The target is a GPW/gp25 family protein from Enterobacteriaceae.

Target sequence: MNGTNIRTGRRLAGVSHLRQSVEDILTTPVGTRVLRRDYGSQLPALVDNPQDEQTRMNILRETAGALARHEPRLLLIKVTVRYDGPGAFTLILEGKEKRTGQSLIQEVTVYGRNRQY

Starting nanobody, numbered sequentially along the chain: QVQLVESGGGPVEAGGSLRLSCAASGRTSSIYAMAWFRQAPGKEREFLSVLLWRSGHTSIADSVKGRFTMSRDPAKITVYLQMNGLKPEDTAVYYCAADVRRGLIPFEPTDAYDDWGQGTQVTVSS

This is the structural model for those sequences.
């Protein structure tokens, strides 16, 4: 053990902020932020679509677009969509933090817009 | 806390195969991800593979991609590392690790993981 745990804790806090931002962007329906009307994604609206390959492609496209618009720290490399049942889908995001080059992975579950109320 | 026990190591000839197992017990419902690392004598621990527990999704380090694969048995709360085409350079202590934190985490650094097994020795002879 050594006295560098403060540095490790700051790094984990910075990654936690990035994780929260990614989750917020993908799960926040566009138009729900008064000061940031373009903030969020169309993903909650896609939850009620049929769970088929066309919707999967729309989910992939919107995921990449929303993160490119709102989270500049992330280089997104791969998105996987999982359908685990009705009413939600799960995204597995692989990418890198642009500043550090660190490889990142995150799961985000998206529910329909009306469930957030 | 999660307790991790690796098994399946041992001597193997170059070109051979081994399957390592890591059984988890304790607060296993809190596991977000499990990973394999290895440490050769005189070297730092090297990331090999991570598995996201809920989905079963895996990511494999480029250095072993195509030779190593990671999998799980959810009923036994166990992950596996299938190692094929083993080389003397693969000689190391192999460690299992678990992340109980949530979300997007750098998954290659050792400090991304909360709980560690004691390791199992793999020795590849030429």

Every structure and binding outcome here comes from prediction, and nothing has been measured.

## Step 1: CDR3

With I105F, F107Y and P109D, predicted affinity is much lower than for the starting design, which remains the current lead. Originally, binder I105 and F107 form backbone hydrogen bonds with target I105 and S103, pairing CDR3 with a target strand. The variant has no reliable placement, so the cause is unclear.

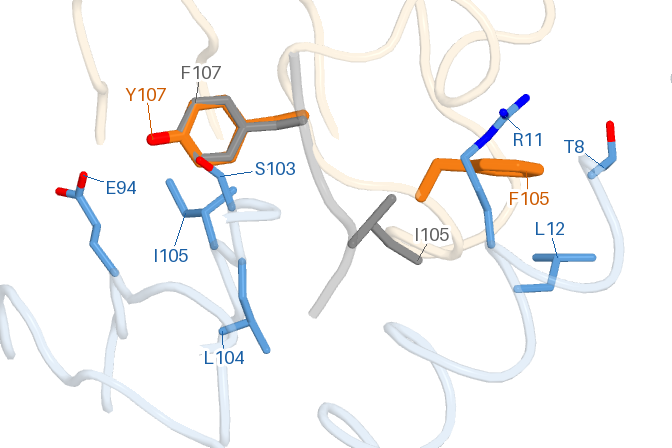
I105F and F107Y near target S103, L104 and I105, with old side chains gray, new ones orange and target residues blue. Each close-up shows one of several predicted models, with close polar atoms joined by dashes; the discussion ignores those that don't recur across predictions.

## Step 2: CDR2 and CDR3

R54L, S59M and R101F lower predicted affinity. In the current lead, binder R54 hydrogen-bonds to target T109, and binder S59 to target E94. Leucine and methionine cannot supply those side-chain bonds, which may explain the loss, although the new binding mode is uncertain.

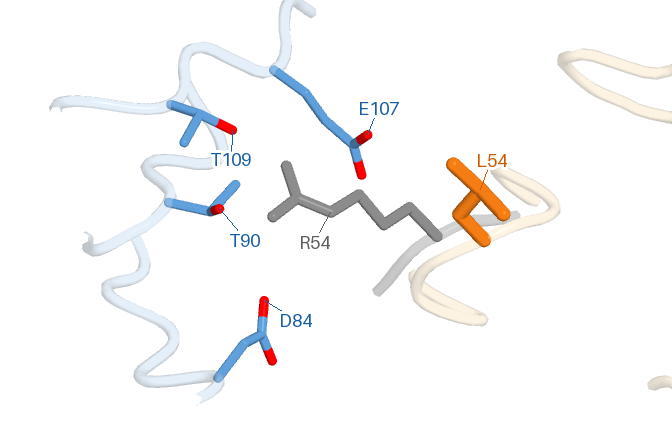
R54L with target D84, T90, E107 and T109.

## Step 3: CDR2 and CDR3

Predicted affinity is higher with T58A, F107Y and E108Q, and this design becomes the current lead. Binder Y107 lies against target S103, L104 and I105 as phenylalanine did, though without the backbone bond. Binder 108, now uncharged, sits more firmly against target S103, while 58 makes no lasting contact. The closer fit at 108 may help, but no change is tested alone.

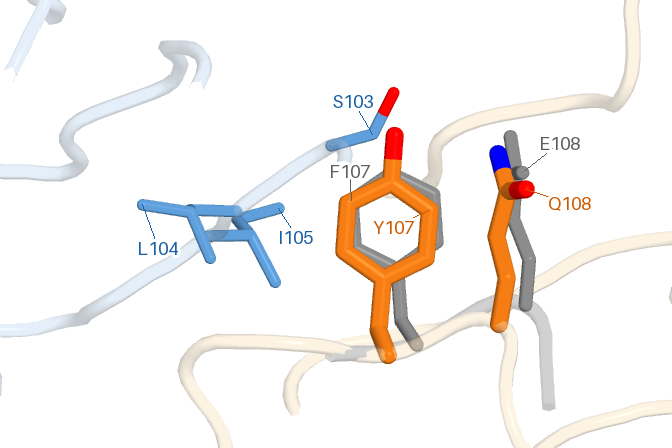
F107Y and E108Q beside target S103, L104 and I105.

## Step 4: All three CDRs

The changes Y32K, H57E and I105F leave predicted affinity much lower. The current lead's Y32 hydrogen-bonds to the backbone of target E107, and its H57 bonds to target E94. A glutamate at 57 could repel E94, but there is no dependable model to confirm this.

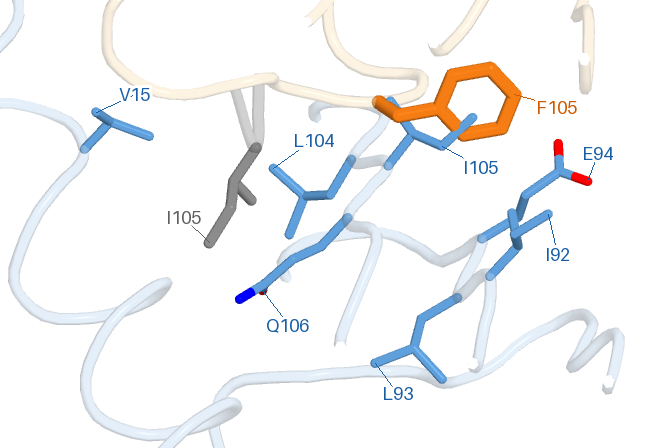
I105F overlaid on the earlier pose, near target V15, L104, I105 and Q106.

## Step 5: CDR2 and CDR3

For S59L, L104M and Y113Q, predicted affinity is lower. Binder L59 gains contact with target E94 and I105, but the nanobody shifts. Its S55 loses packing against target R82, and its I105 against target R19 and L104. A new bond from binder Y32 to target R19 apparently fails to compensate.

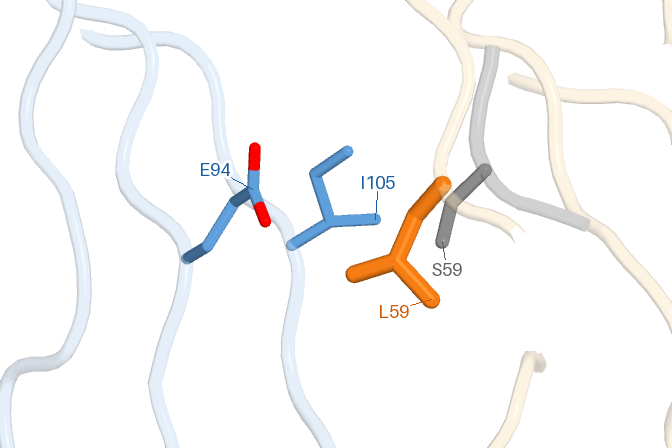
S59L beside target E94 and I105.

## Step 6: CDR3

I105V, P106L and Y107F leave predicted affinity about the same, and the current lead stays. Binder V105 gives up isoleucine's contacts with target V15, L18 and R19 but keeps the backbone bond to target I105. Binder L106 still meets target V15 and Q102. Backbone pairing may therefore matter more than broad packing at 105.

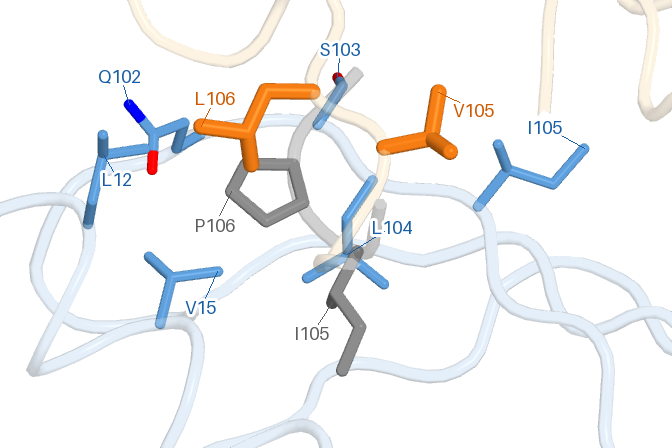
I105V and P106L near target V15, Q102 and I105, with the old binder overlaid on the new pose.

## Step 7: CDR3

Combining R101T, Y107F and Y113F makes predicted affinity much lower, with no trustworthy pose. In the current lead, binder R101 only grazes target L12, and binder Y113 has no regular partner. Y107F was tolerated in step 6, so the other changes may disturb the loop's shape.

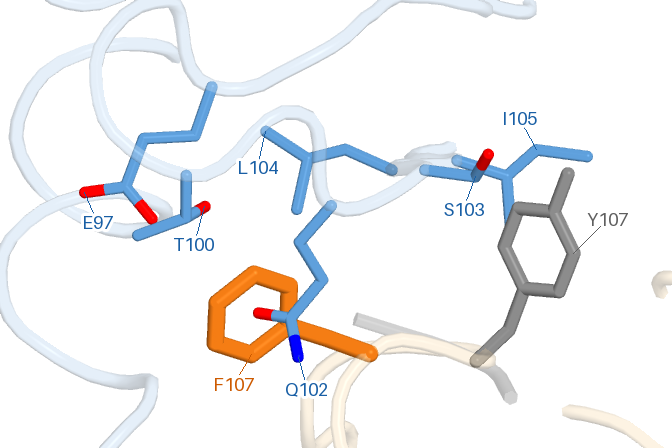
Y107F overlaid on the earlier pose, beside target S103, L104 and I105.

## Step 8: CDR1 and CDR3

After Y32L, Y113F and D114F, predicted affinity is much lower. Leucine lacks the hydroxyl with which binder Y32 can bond to the backbone of target E107. Binder 113 and 114 had no stable target contacts, and the variant's placement is too uncertain to show their role.

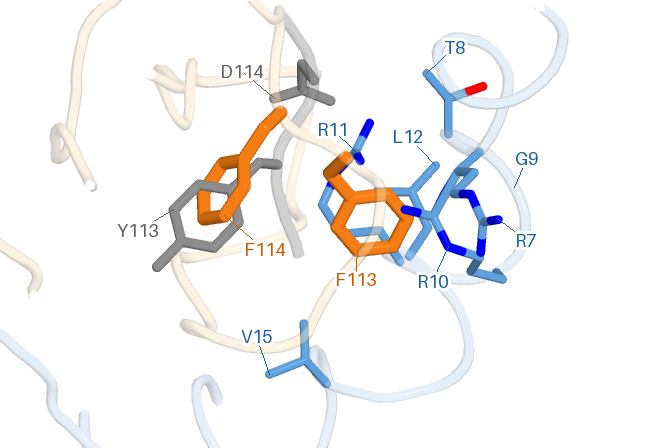
Y113F and D114F overlaid on the earlier pose, with target T8, R11 and L12.

## Step 9: CDR3

With D99L, I105F and P106S, predicted affinity is much higher, making this the current lead. Binder S106 trades proline's packing on target V15 and L104 for a hydrogen bond to target Q102. Binder F105 keeps the backbone pairing, and L99 makes no consistent contact. In CDR2, L52 gains packing against target I92, and R54 against target E107.

The gain comes despite binder R101 approaching the similarly charged target R19. I105F also appeared in steps 1 and 4, so its value may depend on the accompanying changes.

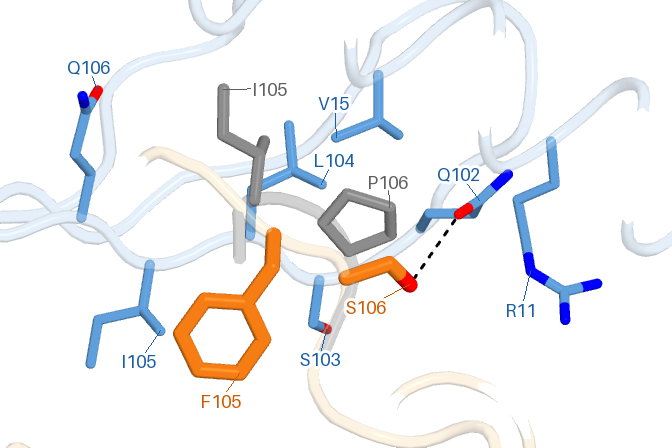
I105F and P106S near target V15, Q102, L104 and I105.

## Step 10: CDR2 and CDR3

H57Y, S106D and Y107F give much lower predicted affinity and no settled pose. Binder H57 had rested against target I92 while bonding to E94, an arrangement the larger tyrosine may not fit. Aspartate also puts a charge where binder S106 bonded to target Q102.

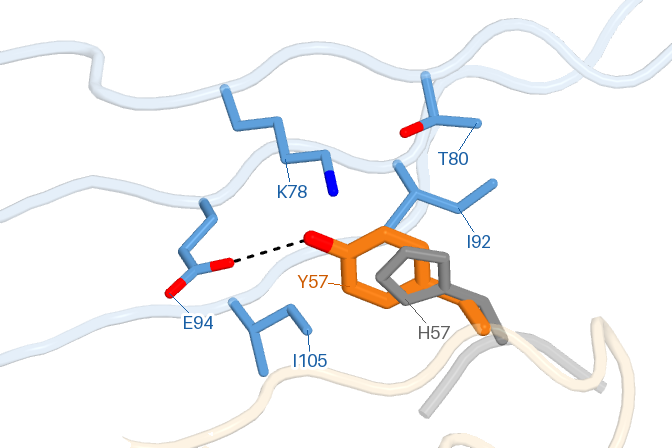
H57Y among target K78, T80, I92 and E94.

## Step 11: CDR3

Predicted affinity is lower when F105I, Y107F and Q108E restore three starting residues. Binder 105 and 108 keep their bonds to target I105 and S103, while binder 107 loses its backbone bond to S103. That loss may contribute, though phenylalanine made this bond in the starting design.

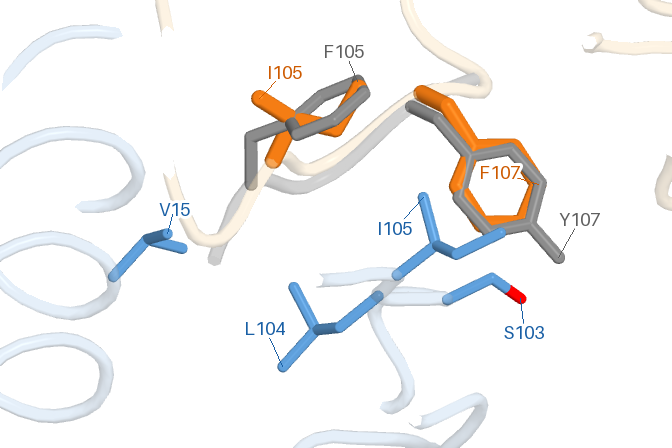
Y107F and F105I beside target V15, S103, L104 and I105.

## Step 12: CDR2 and CDR3

Under L52A, S59Q and Q108F, predicted affinity is much lower. Alanine probably cannot cover target I92 and I105 as binder L52 does. The other changes replace binder residues that hydrogen-bond to target E94 and S103. No credible new pose separates these effects.

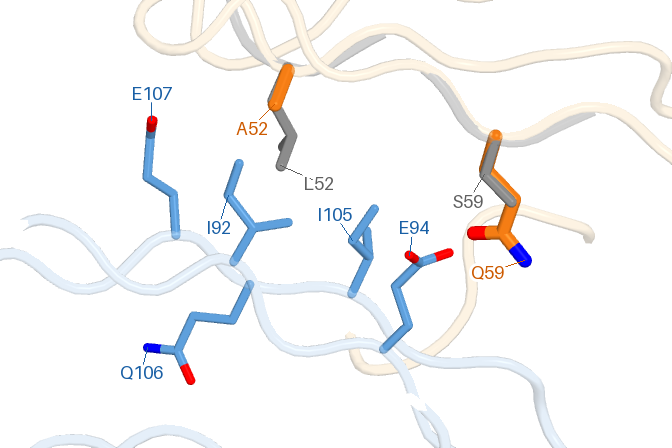
L52A and S59Q overlaid on the earlier pose, near target I92, E94 and I105.

## Step 13: CDR2 and CDR3

L52Y, S55G and L104F result in much lower predicted affinity. The current lead's L104 nestles between target helix residues L18 and R19 and strand residues 104 to 106. Aromatic rings may crowd this site and the one at binder 52, while glycine may loosen the contact with target R82. The variant's own placement is unresolved.

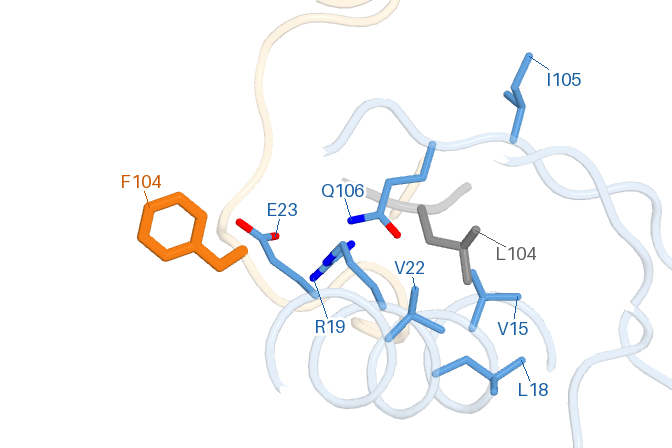
L104F overlaid on the earlier pose, near target L18, R19, V22 and I105.

## Step 14: CDR3

Predicted affinity is much lower for F105G, Y107A and Q108T, and no convincing pose emerges. All three replaced binder residues had lain along the target strand at S103 to I105. Backbone bonds remain chemically possible, so the pairing probably also needs side-chain support.

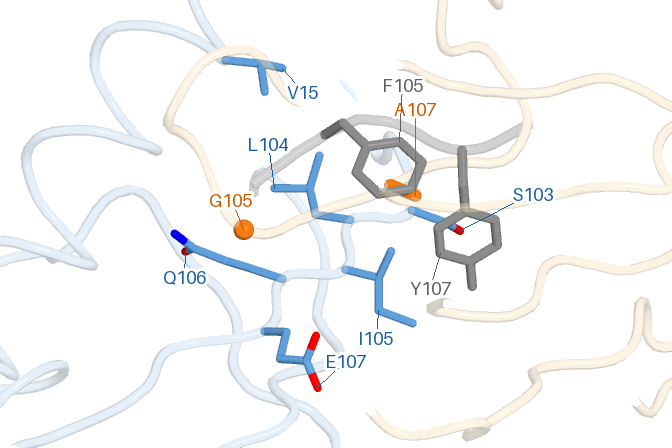
Y107A and F105G overlaid on the earlier pose, along target S103, L104 and I105.

## Step 15: CDR3

With L104E, F105M and Y107I, predicted affinity is much lower. Binder E104 leaves leucine's site for target L12, suggesting that a charge suits the largely nonpolar site poorly. Binder M105 loses the backbone bond to target I105. The nanobody shifts, and its R54 loses a salt bridge to target D84 and a hydrogen bond to target T90.

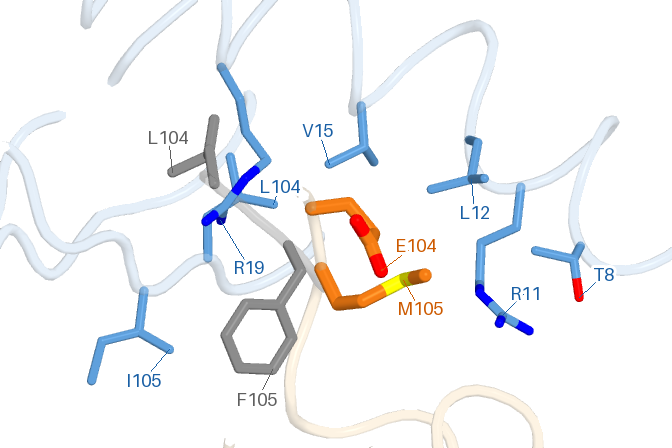
L104E and F105M near target L12, V15, R19 and I105.

## Step 16: CDR3

R102L, Y107F and D111T bring predicted affinity lower. Binder F107 preserves tyrosine's contacts, and binder 102 loses only a glancing touch with target R19. Binder T111, however, merely brushes target N5, whereas aspartate hydrogen-bonded to target T8. That missing bond is a plausible cause.

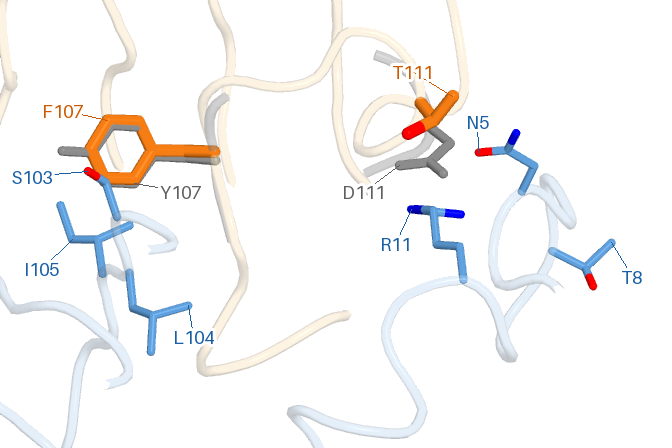
Y107F and D111T with target N5, T8, S103 and I105.

## Step 17: CDR1 and CDR3

For Y32Q, L104N and S106Y, predicted affinity is much lower. Binder Y106 makes broad new contacts, including a hydrogen bond to target E97. But binder Q32 lets go of target E107, polar N104 loses most of leucine's packing, and R54 parts from target D84 and T90. These losses appear to outweigh the gain.

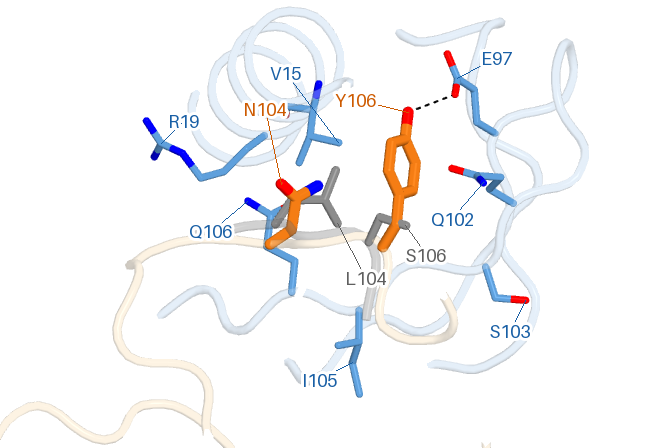
S106Y and L104N near target V15, R19, E97 and Q102.

## Step 18: CDR3

S106E, Y107F and P109D leave predicted affinity essentially unchanged, so the current lead stays. Binder E106 exchanges the hydrogen bond to target Q102 for packing against target V15, Q102 and L104. Binder F107 keeps tyrosine's contacts, while R54 loses its salt bridge to target D84. Neither lost bond seems indispensable.

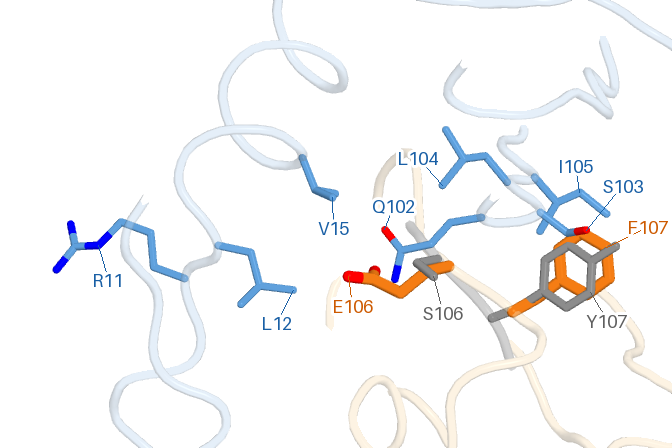
S106E and Y107F beside target V15, Q102, S103 and L104.

## What this target wants

The best design overall comes from step 9 and carries T58A, D99L, I105F, P106S, F107Y and E108Q. Its predicted affinity is much higher than the starting design's, with moderate confidence in the modelled interface.

Final sequence: QVQLVESGGGPVEAGGSLRLSCAASGRTSSIYAMAWFRQAPGKEREFLSVLLWRSGHASIADSVKGRFTMSRDPAKITVYLQMNGLKPEDTAVYYCAALVRRGLFSYQPTDAYDDWGQGTQVTVSS

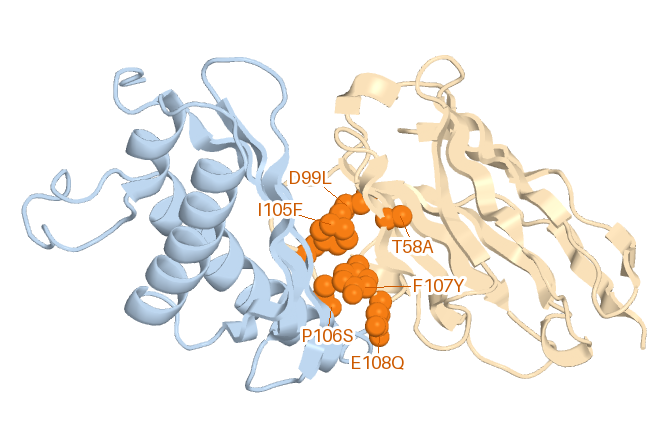
The whole final complex, with the target pale blue, the binder pale orange and side chains that differ from the start as orange spheres.

The predictions favor a CDR3 that pairs with the target strand at S103 and I105. On the binder, that means leucine at 104, a nonpolar residue at 105, an aromatic ring at 107 and glutamine at 108. Binder 106 is more permissive, accepting serine or glutamate, and binder D111 adds a bond to target T8.

Beyond CDR3, they favor keeping binder Y32 at target E107, and binder L52 over target I92 and I105. Binder R54 reaches target D84, T90 and T109, S55 meets target R82, and polar H57 and S59 bond to target E94.

Because changes come in groups, the cautions are inferences. The predictions disfavor polar or bulky replacements at binder 104, resizing 52, replacing 32 or 57, and stripping the side chains from 105 and 107 together.